The surface this binder covers is an exposed strand of the target, with a short helix at one end and an acidic loop at the other. The target is a Bacillota protein annotated as an immunoglobulin. Every structure and binding effect we discuss comes from computation, with nothing measured.

Here is the target: MKLTKYEQETIINFNNDEQEASIYTASPQMMRKLDALAAAYPEHYRVVGQTEVSKTYSCEKHLINLRKPRKQNEEHSQWARQRMQKMNRHKNAGNL

And here is our starting minibinder, of 81 residues: SEVVAEDIRTVRVGRRSITSNLVLEREADVHYRGRTEPLDPAFRDAASETIIPGPPSPERAWAHLVALGEEHMRRYLERHQ

Predicted complex (target, then binder):
Amino acid sequence: MKLTKYEQETIINFNNDEQEASIYTASPQMMRKLDALAAAYPEHYRVVGQTEVSKTYSCEKHLINLRKPRKQNEEHSQWARQRMQKMNRHKNAGNL
Amino acid sequence: SEVVAEDIRTVRVGRRSITSNLVLEREADVHYRGRTEPLDPAFRDAASETIIPGPPSPERAWAHLVALGEEHMRRYLERHQ
């Protein structure tokens, strides 16, 4: 049976007490990505359940990387660090 | 983000219970974030988070949050008799 795109959900779920997060997905694209991770890093990503149309994986919570809502903030921080480095070099040059 | 649903739920295992606020938020039009937050700080480790990238509707996202939030509260009580 085929699922509609709307039914191809992904759900990431975790709590404060346990070390691992659960990733449920009925998206074939997400399953391809997670199956590849489980094959390459079986000690970190495991299939823990499956149905005809979905799989559930477990991984350590710290492997869940949620981007900040404003990705530009990280780029701005890198730019600011570079400016600080330039200022330090100019400080040494100013002694001349 | 926008709060789209909120309710207080209680899970009981034996004589013990955890009561939590369940909050569903929409972050950008493309995903939901649900939080289950126990009211009693003694149960703060039973808190959980449920992240649903992309659809479904708010009604489906709420159903997932309730099911998963209550499961975590129940599992916490069972593990910490």

The binder's fourth strand pairs with the target's strand, T10 to N15. Alongside it, the binder's helix reaches from target Y6 and E9 to target D17 and E18. Each step mutates the binder and is compared with the working design, our best so far.

We begin with P55->G/L68->I. P55 grazes target Y6, and L68, in the helix, rests on target N13. Judged against the starting design, the pair confers greatly diminished predicted binding. No reliable pose emerges. Glycine may loosen the loop, or branched isoleucine may sit poorly in the helix; we cannot separate the two.

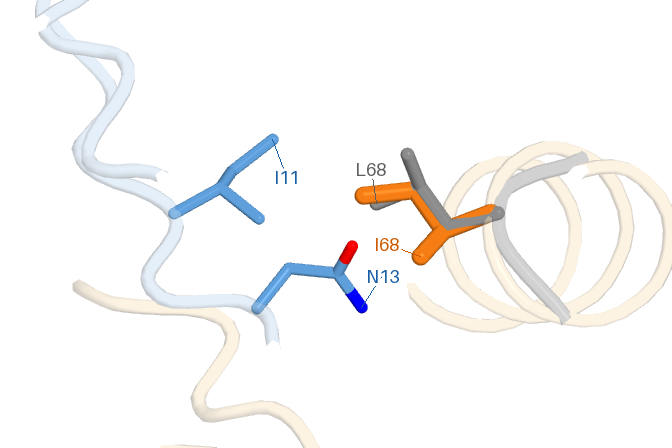
L68->I near target I11 and N13, with the old side chain gray, the new one orange and target residues blue. Dashes in these pictures mark polar contacts in a single prediction; the text counts only contacts that most of the models share.

Step two is D45->E/P53->L. D45 lies against target D17, sharing backbone hydrogen bonding despite their like charges, and P53 rests on target T10. The modelled grip on the target tightens, and both mutations enter the working design. E45 keeps the old contacts, while L53 adds a backbone hydrogen bond with T10. Proline has no amide hydrogen to donate, so replacing it plausibly extends the strand pairing, though E45 may contribute too.

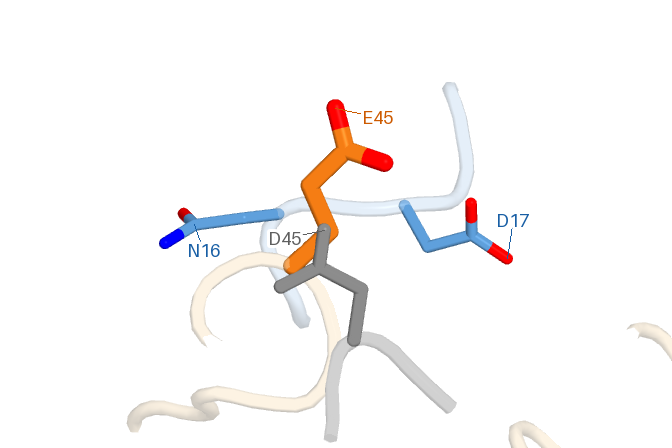
D45->E beside target N16 and D17.

Next comes E49->N, in the pairing strand. E49 lies on target F14 and makes backbone-mediated hydrogen bonds with it and target N13. The mutation strengthens predicted binding, so we keep it. N49 makes the same contacts, while binder I51 loses its packing on F14 and binder L53 on target T10. The contacts don't explain the gain; shedding a charge beside an aromatic ring may help.

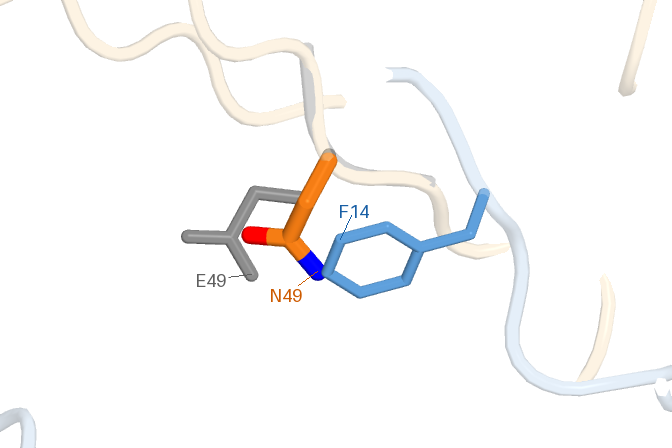
E49->N beside target F14.

Step four is E37->Q/R60->Y. E37 has no lasting target contact, while R60 lies against target E9 in a salt bridge. The computed effect on target engagement is a large reduction, with no dependable pose. Tyrosine cannot supply the positive charge, making the lost salt bridge the likelier cause, though it isn't tested alone.

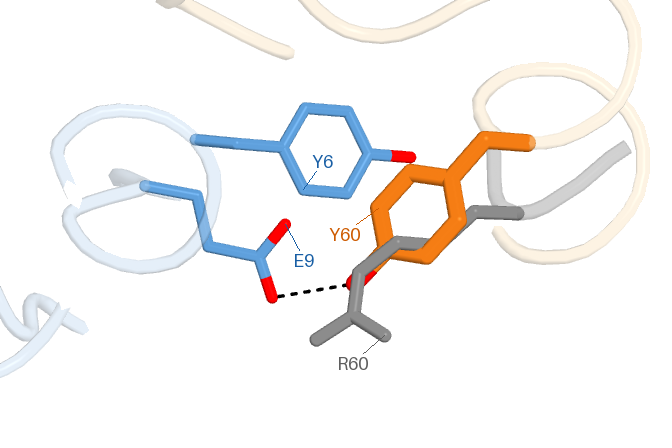
R60->Y near target Y6 and E9.

Now take H72->N/H80->R. H72 packs against and hydrogen-bonds to target N13 and N15, and H80 does the same with target D17. Carrying this pair, the modelled complex appears far less stable than the working design's. The binder has no settled placement, so we cannot tell which substitution is responsible.

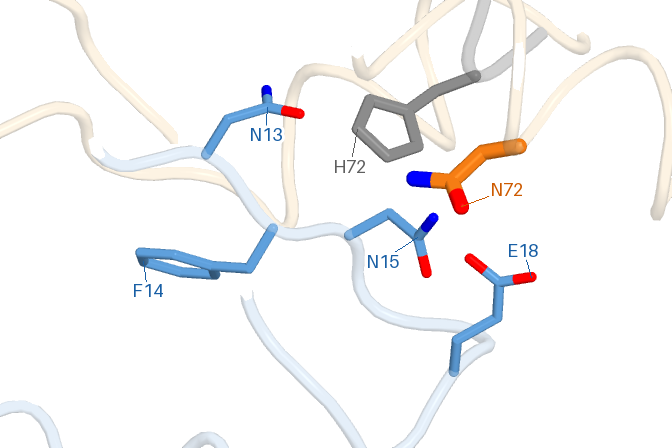
H72->N near target N13, F14, N15 and E18.

Step six is R33->K, at a third-strand position with no steady hold on the target. With lysine in place, predicted binding is much weaker, and no convincing pose remains. The charge is preserved, so arginine's reach or hydrogen bonding may matter, but the contacts offer no explanation.

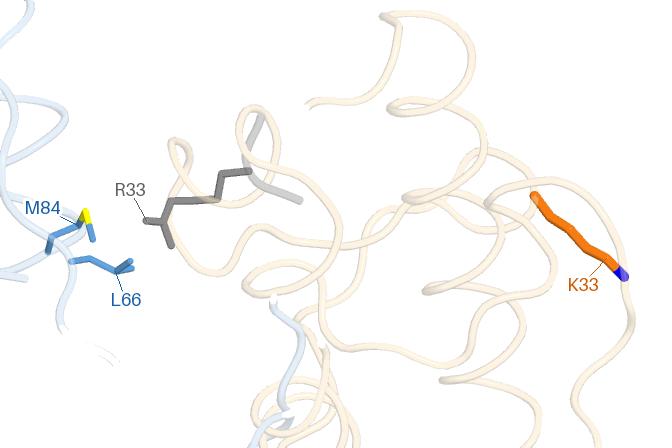
R33->K with target L66 and M84.

On the same strand we try H31->K, where histidine likewise makes no persistent contact. Against the working design, this confers sharply diminished predicted binding. Again the pose is uncertain, and there is no lost contact to blame.

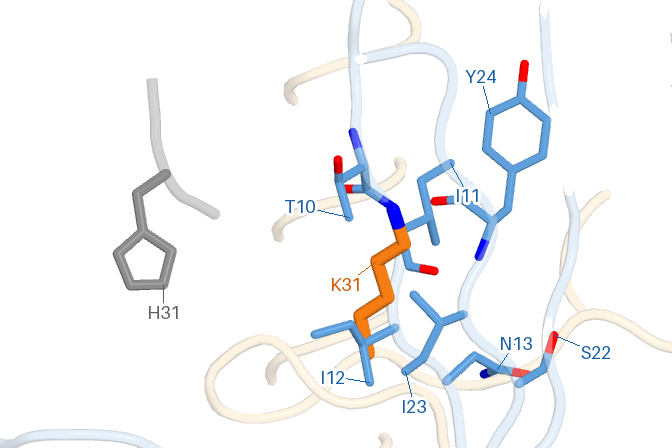
H31->K with target T10 to N13 and S22 to Y24.

Step eight is A47->D/P55->A. A47 pairs its backbone with target N16, and P55 now rests on target K5 and Y6. The modelled grip loosens greatly, leaving no trustworthy pose. Aspartate may be unwelcome near the target's acidic loop, or alanine may offer too little packing.

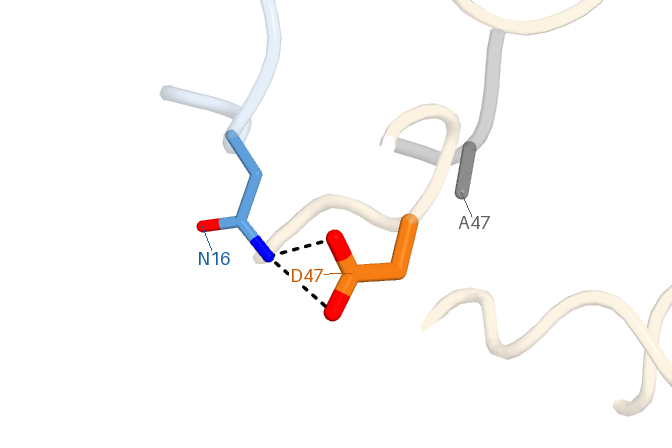
A47->D beside target N16.

Then comes R33->E/R44->G. R33 still has no steady contact, and R44 only brushes target N16. The pair greatly weakens predicted binding. Both positions engage about as little as before. Elsewhere, binder I51 regains target F14, but H72 loses its hydrogen bond to target N13, and E45 and P55 lose packing on target N16 and K5. Removing two positive charges may hurt against this acidic surface.

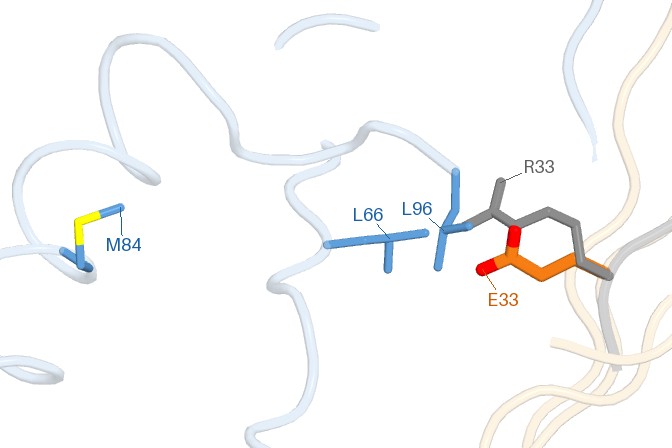
R33->E with target L66, M84 and L96.

Step ten is P55->V/H72->N. P55 sits on target K5 and Y6, and H72 packs and hydrogen-bonds at target N13 and N15. Predicted engagement improves, and this becomes the working design.

The pose shifts. V55 lies against target E9, and N72 keeps both hydrogen bonds without the packing. Binder L53 and P56 gain packing on target T10 and Y6, while E45, N49 and I51 give up contacts with target N16, N13 and L66, respectively. Valine may fill space that glycine and alanine cannot, though neither mutation is isolated. Since N72 is tolerated here, suspicion for step five leans toward R80.

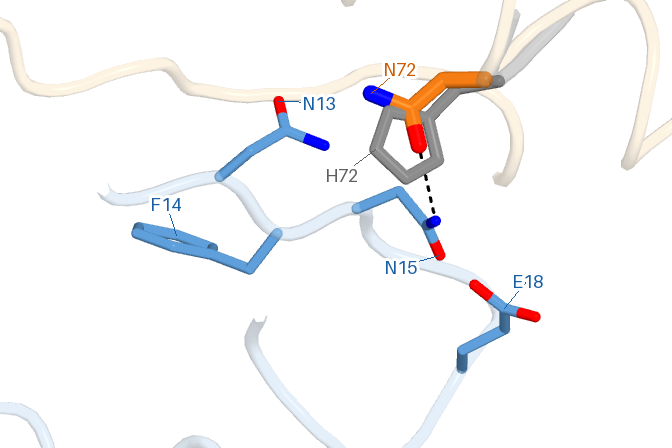
H72->N alongside target N13, F14, N15 and E18.

We turn to L53->D. The leucine rests on target T10 and pairs with its backbone. The modelled complex appears about as stable as before, and we retain leucine. Aspartate loses the packing but keeps the hydrogen bond, suggesting that the backbone matters more here than the side chain.

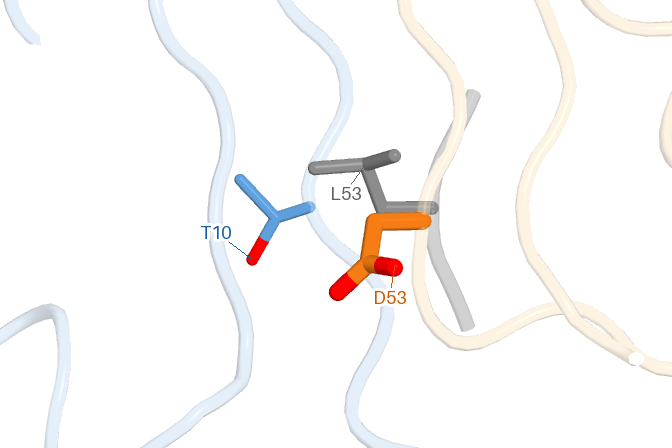
L53->D beside target T10.

Step twelve is H31->K/N49->F. H31 has no regular target partner, while N49 lies on target F14 and pairs with its backbone. With these in place, predicted binding is stronger, and both carry forward.

The pose shifts again. F49 keeps the F14 contacts and restores the backbone hydrogen bond to target N13, and binder E45 regains packing on target N16. K31 still makes no steady contact. Aromatic packing against F14 is the plausible benefit, especially as K31 alone fared badly, although in an earlier design.

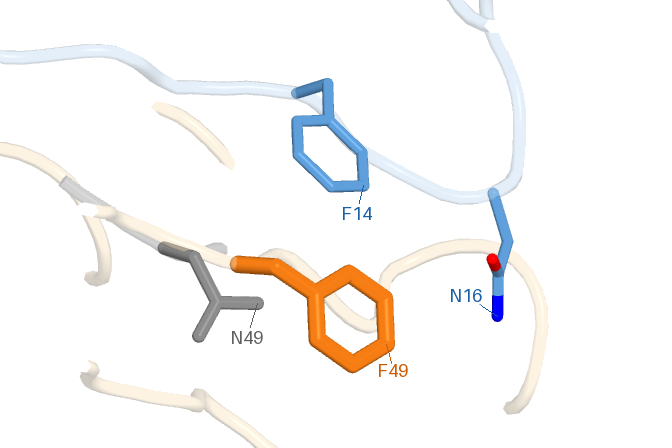
N49->F near target F14 and N16.

Next is E45->Y. The glutamate lies against target N16 and D17, pairing with the backbone of the similarly charged D17. Tyrosine confers greatly diminished predicted binding, with no credible pose. Relieving charge repulsion is apparently not enough; this loop accommodates aspartate and glutamate, but perhaps not a bulky ring.

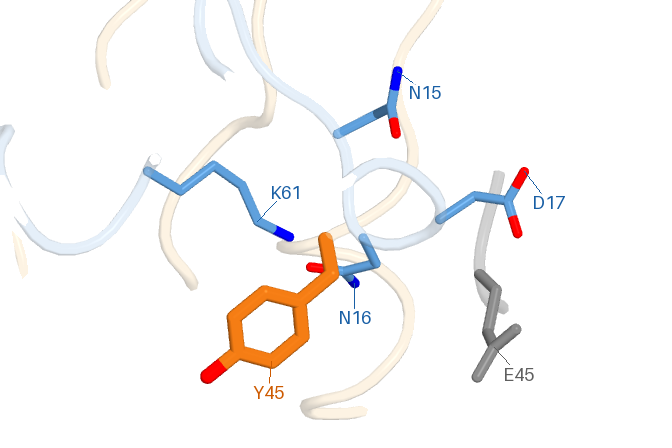
E45->Y with target N15, N16, D17 and K61.

Step fourteen is L53->M/Y76->E. L53 packs and pairs with target T10, and Y76 covers target D17. The computed grip loosens severely, and the binder's placement becomes uncertain. Position 53 has already tolerated aspartate, so the likelier problem is E76, which trades a ring for a negative charge facing D17.

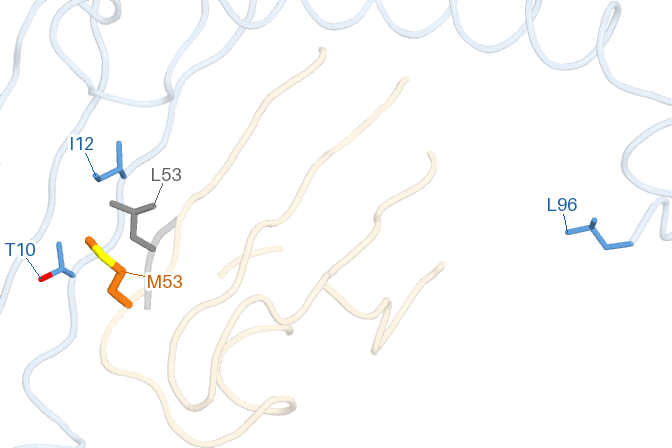
L53->M with target T10, I12 and L96.

Now consider E2->R/F49->N. E2, in the first strand, has no sustained target contact; F49 rests on target F14 and hydrogen-bonds along the strand. The pair greatly weakens predicted binding, and no reliable pose is found. Losing the aromatic contact may cost something, but N49 served in earlier designs, so R2 or the surrounding changes may matter too.

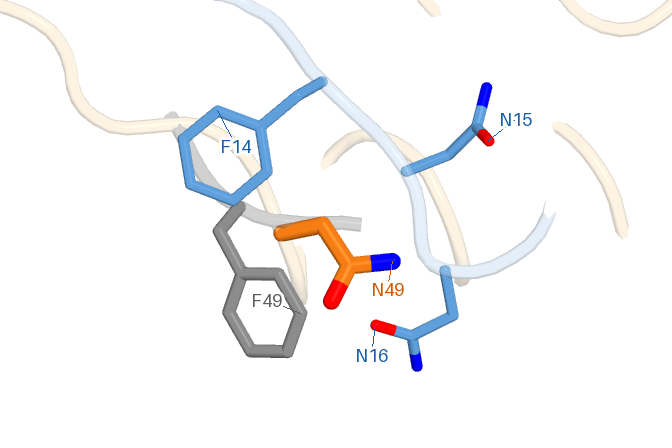
F49->N near target F14, N15 and N16.

Step sixteen is E2->L/K31->N, and neither original residue holds the target steadily. Modelled engagement falls steeply, without a dependable pose. The contacts cannot account for this; an effect on the binder's own sheet is possible.

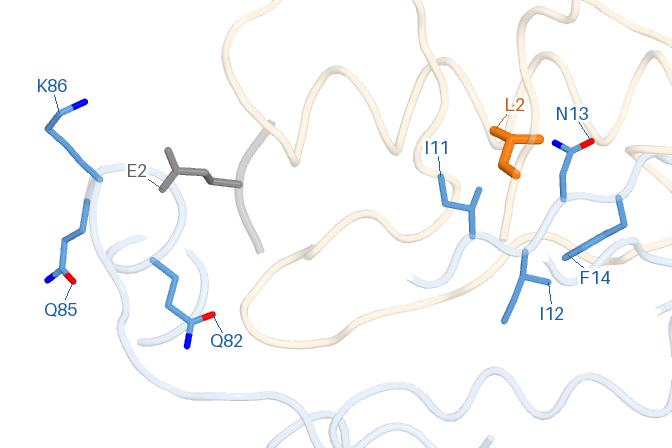
E2->L with target I11 to F14, Q82, Q85 and K86.

Then we have E2->R/S48->T. E2 has no stable target partner, and S48 sits against target N15. The modelled complex appears far less stable, with no settled pose. Threonine's extra methyl could crowd N15, but every variant replacing E2 has fared badly, so that remains a suspect too.

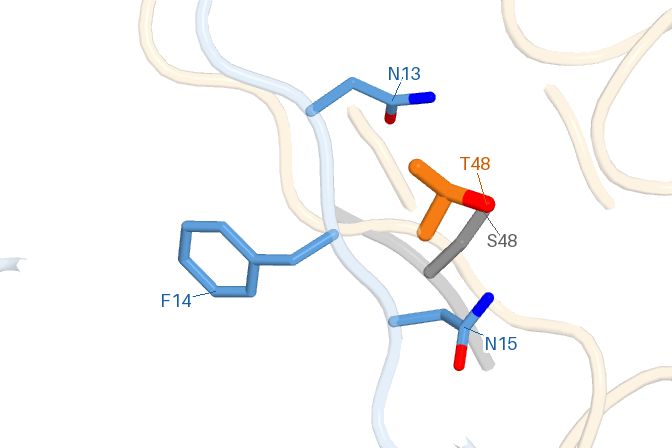
S48->T near target N13, F14 and N15.

The best design overall is the one from step twelve, predicted to bind far better than the start, with a confidently modelled interface. It carries H31->K/D45->E/E49->F/P53->L/P55->V/H72->N.

Its sequence is: SEVVAEDIRTVRVGRRSITSNLVLEREADVKYRGRTEPLDPAFREAASFTIILGVPSPERAWAHLVALGEENMRRYLERHQ

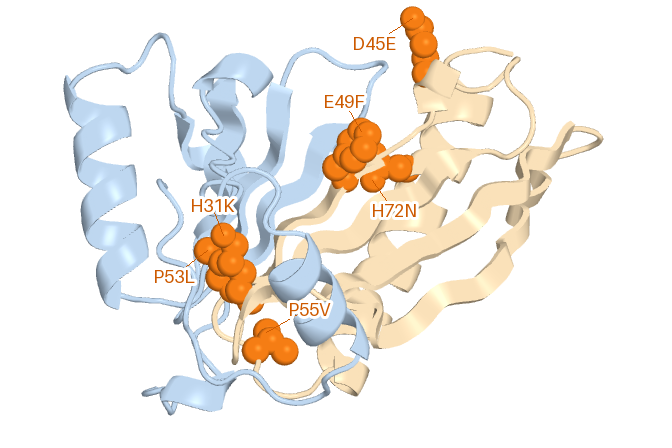
The whole final complex, with the target pale blue, the binder pale orange and side chains that differ from the start as orange spheres.

So what does this target want? The predictions favor backbone pairing through binder positions 45, 47, 49, 51 and 53, with a residue other than proline at 53. They favor an uncharged, probably aromatic, side chain at 49 against target F14, and compact hydrophobic ones at 51 and 55, against target I12 and L66 and against target E9, respectively.

Along the helix, they favor arginines at 60, 75 and 79 facing target E9, D17 and E18, and hydrogen bonding from 64 to target E9 and from 72 to target N13 and N15. Binder L68 lies on target N13, and Y76 and H80 cover target D17. Most of these preferences rest on contacts or paired mutations.

The predictions discourage a bulky ring at 45 and, less certainly, new acids at 47 or 76 and very small residues at 55. They also favor leaving E2 and R33 alone, the latter ending up hydrogen-bonded to the backbone of target L66. A position without a steady contact is not necessarily free to change.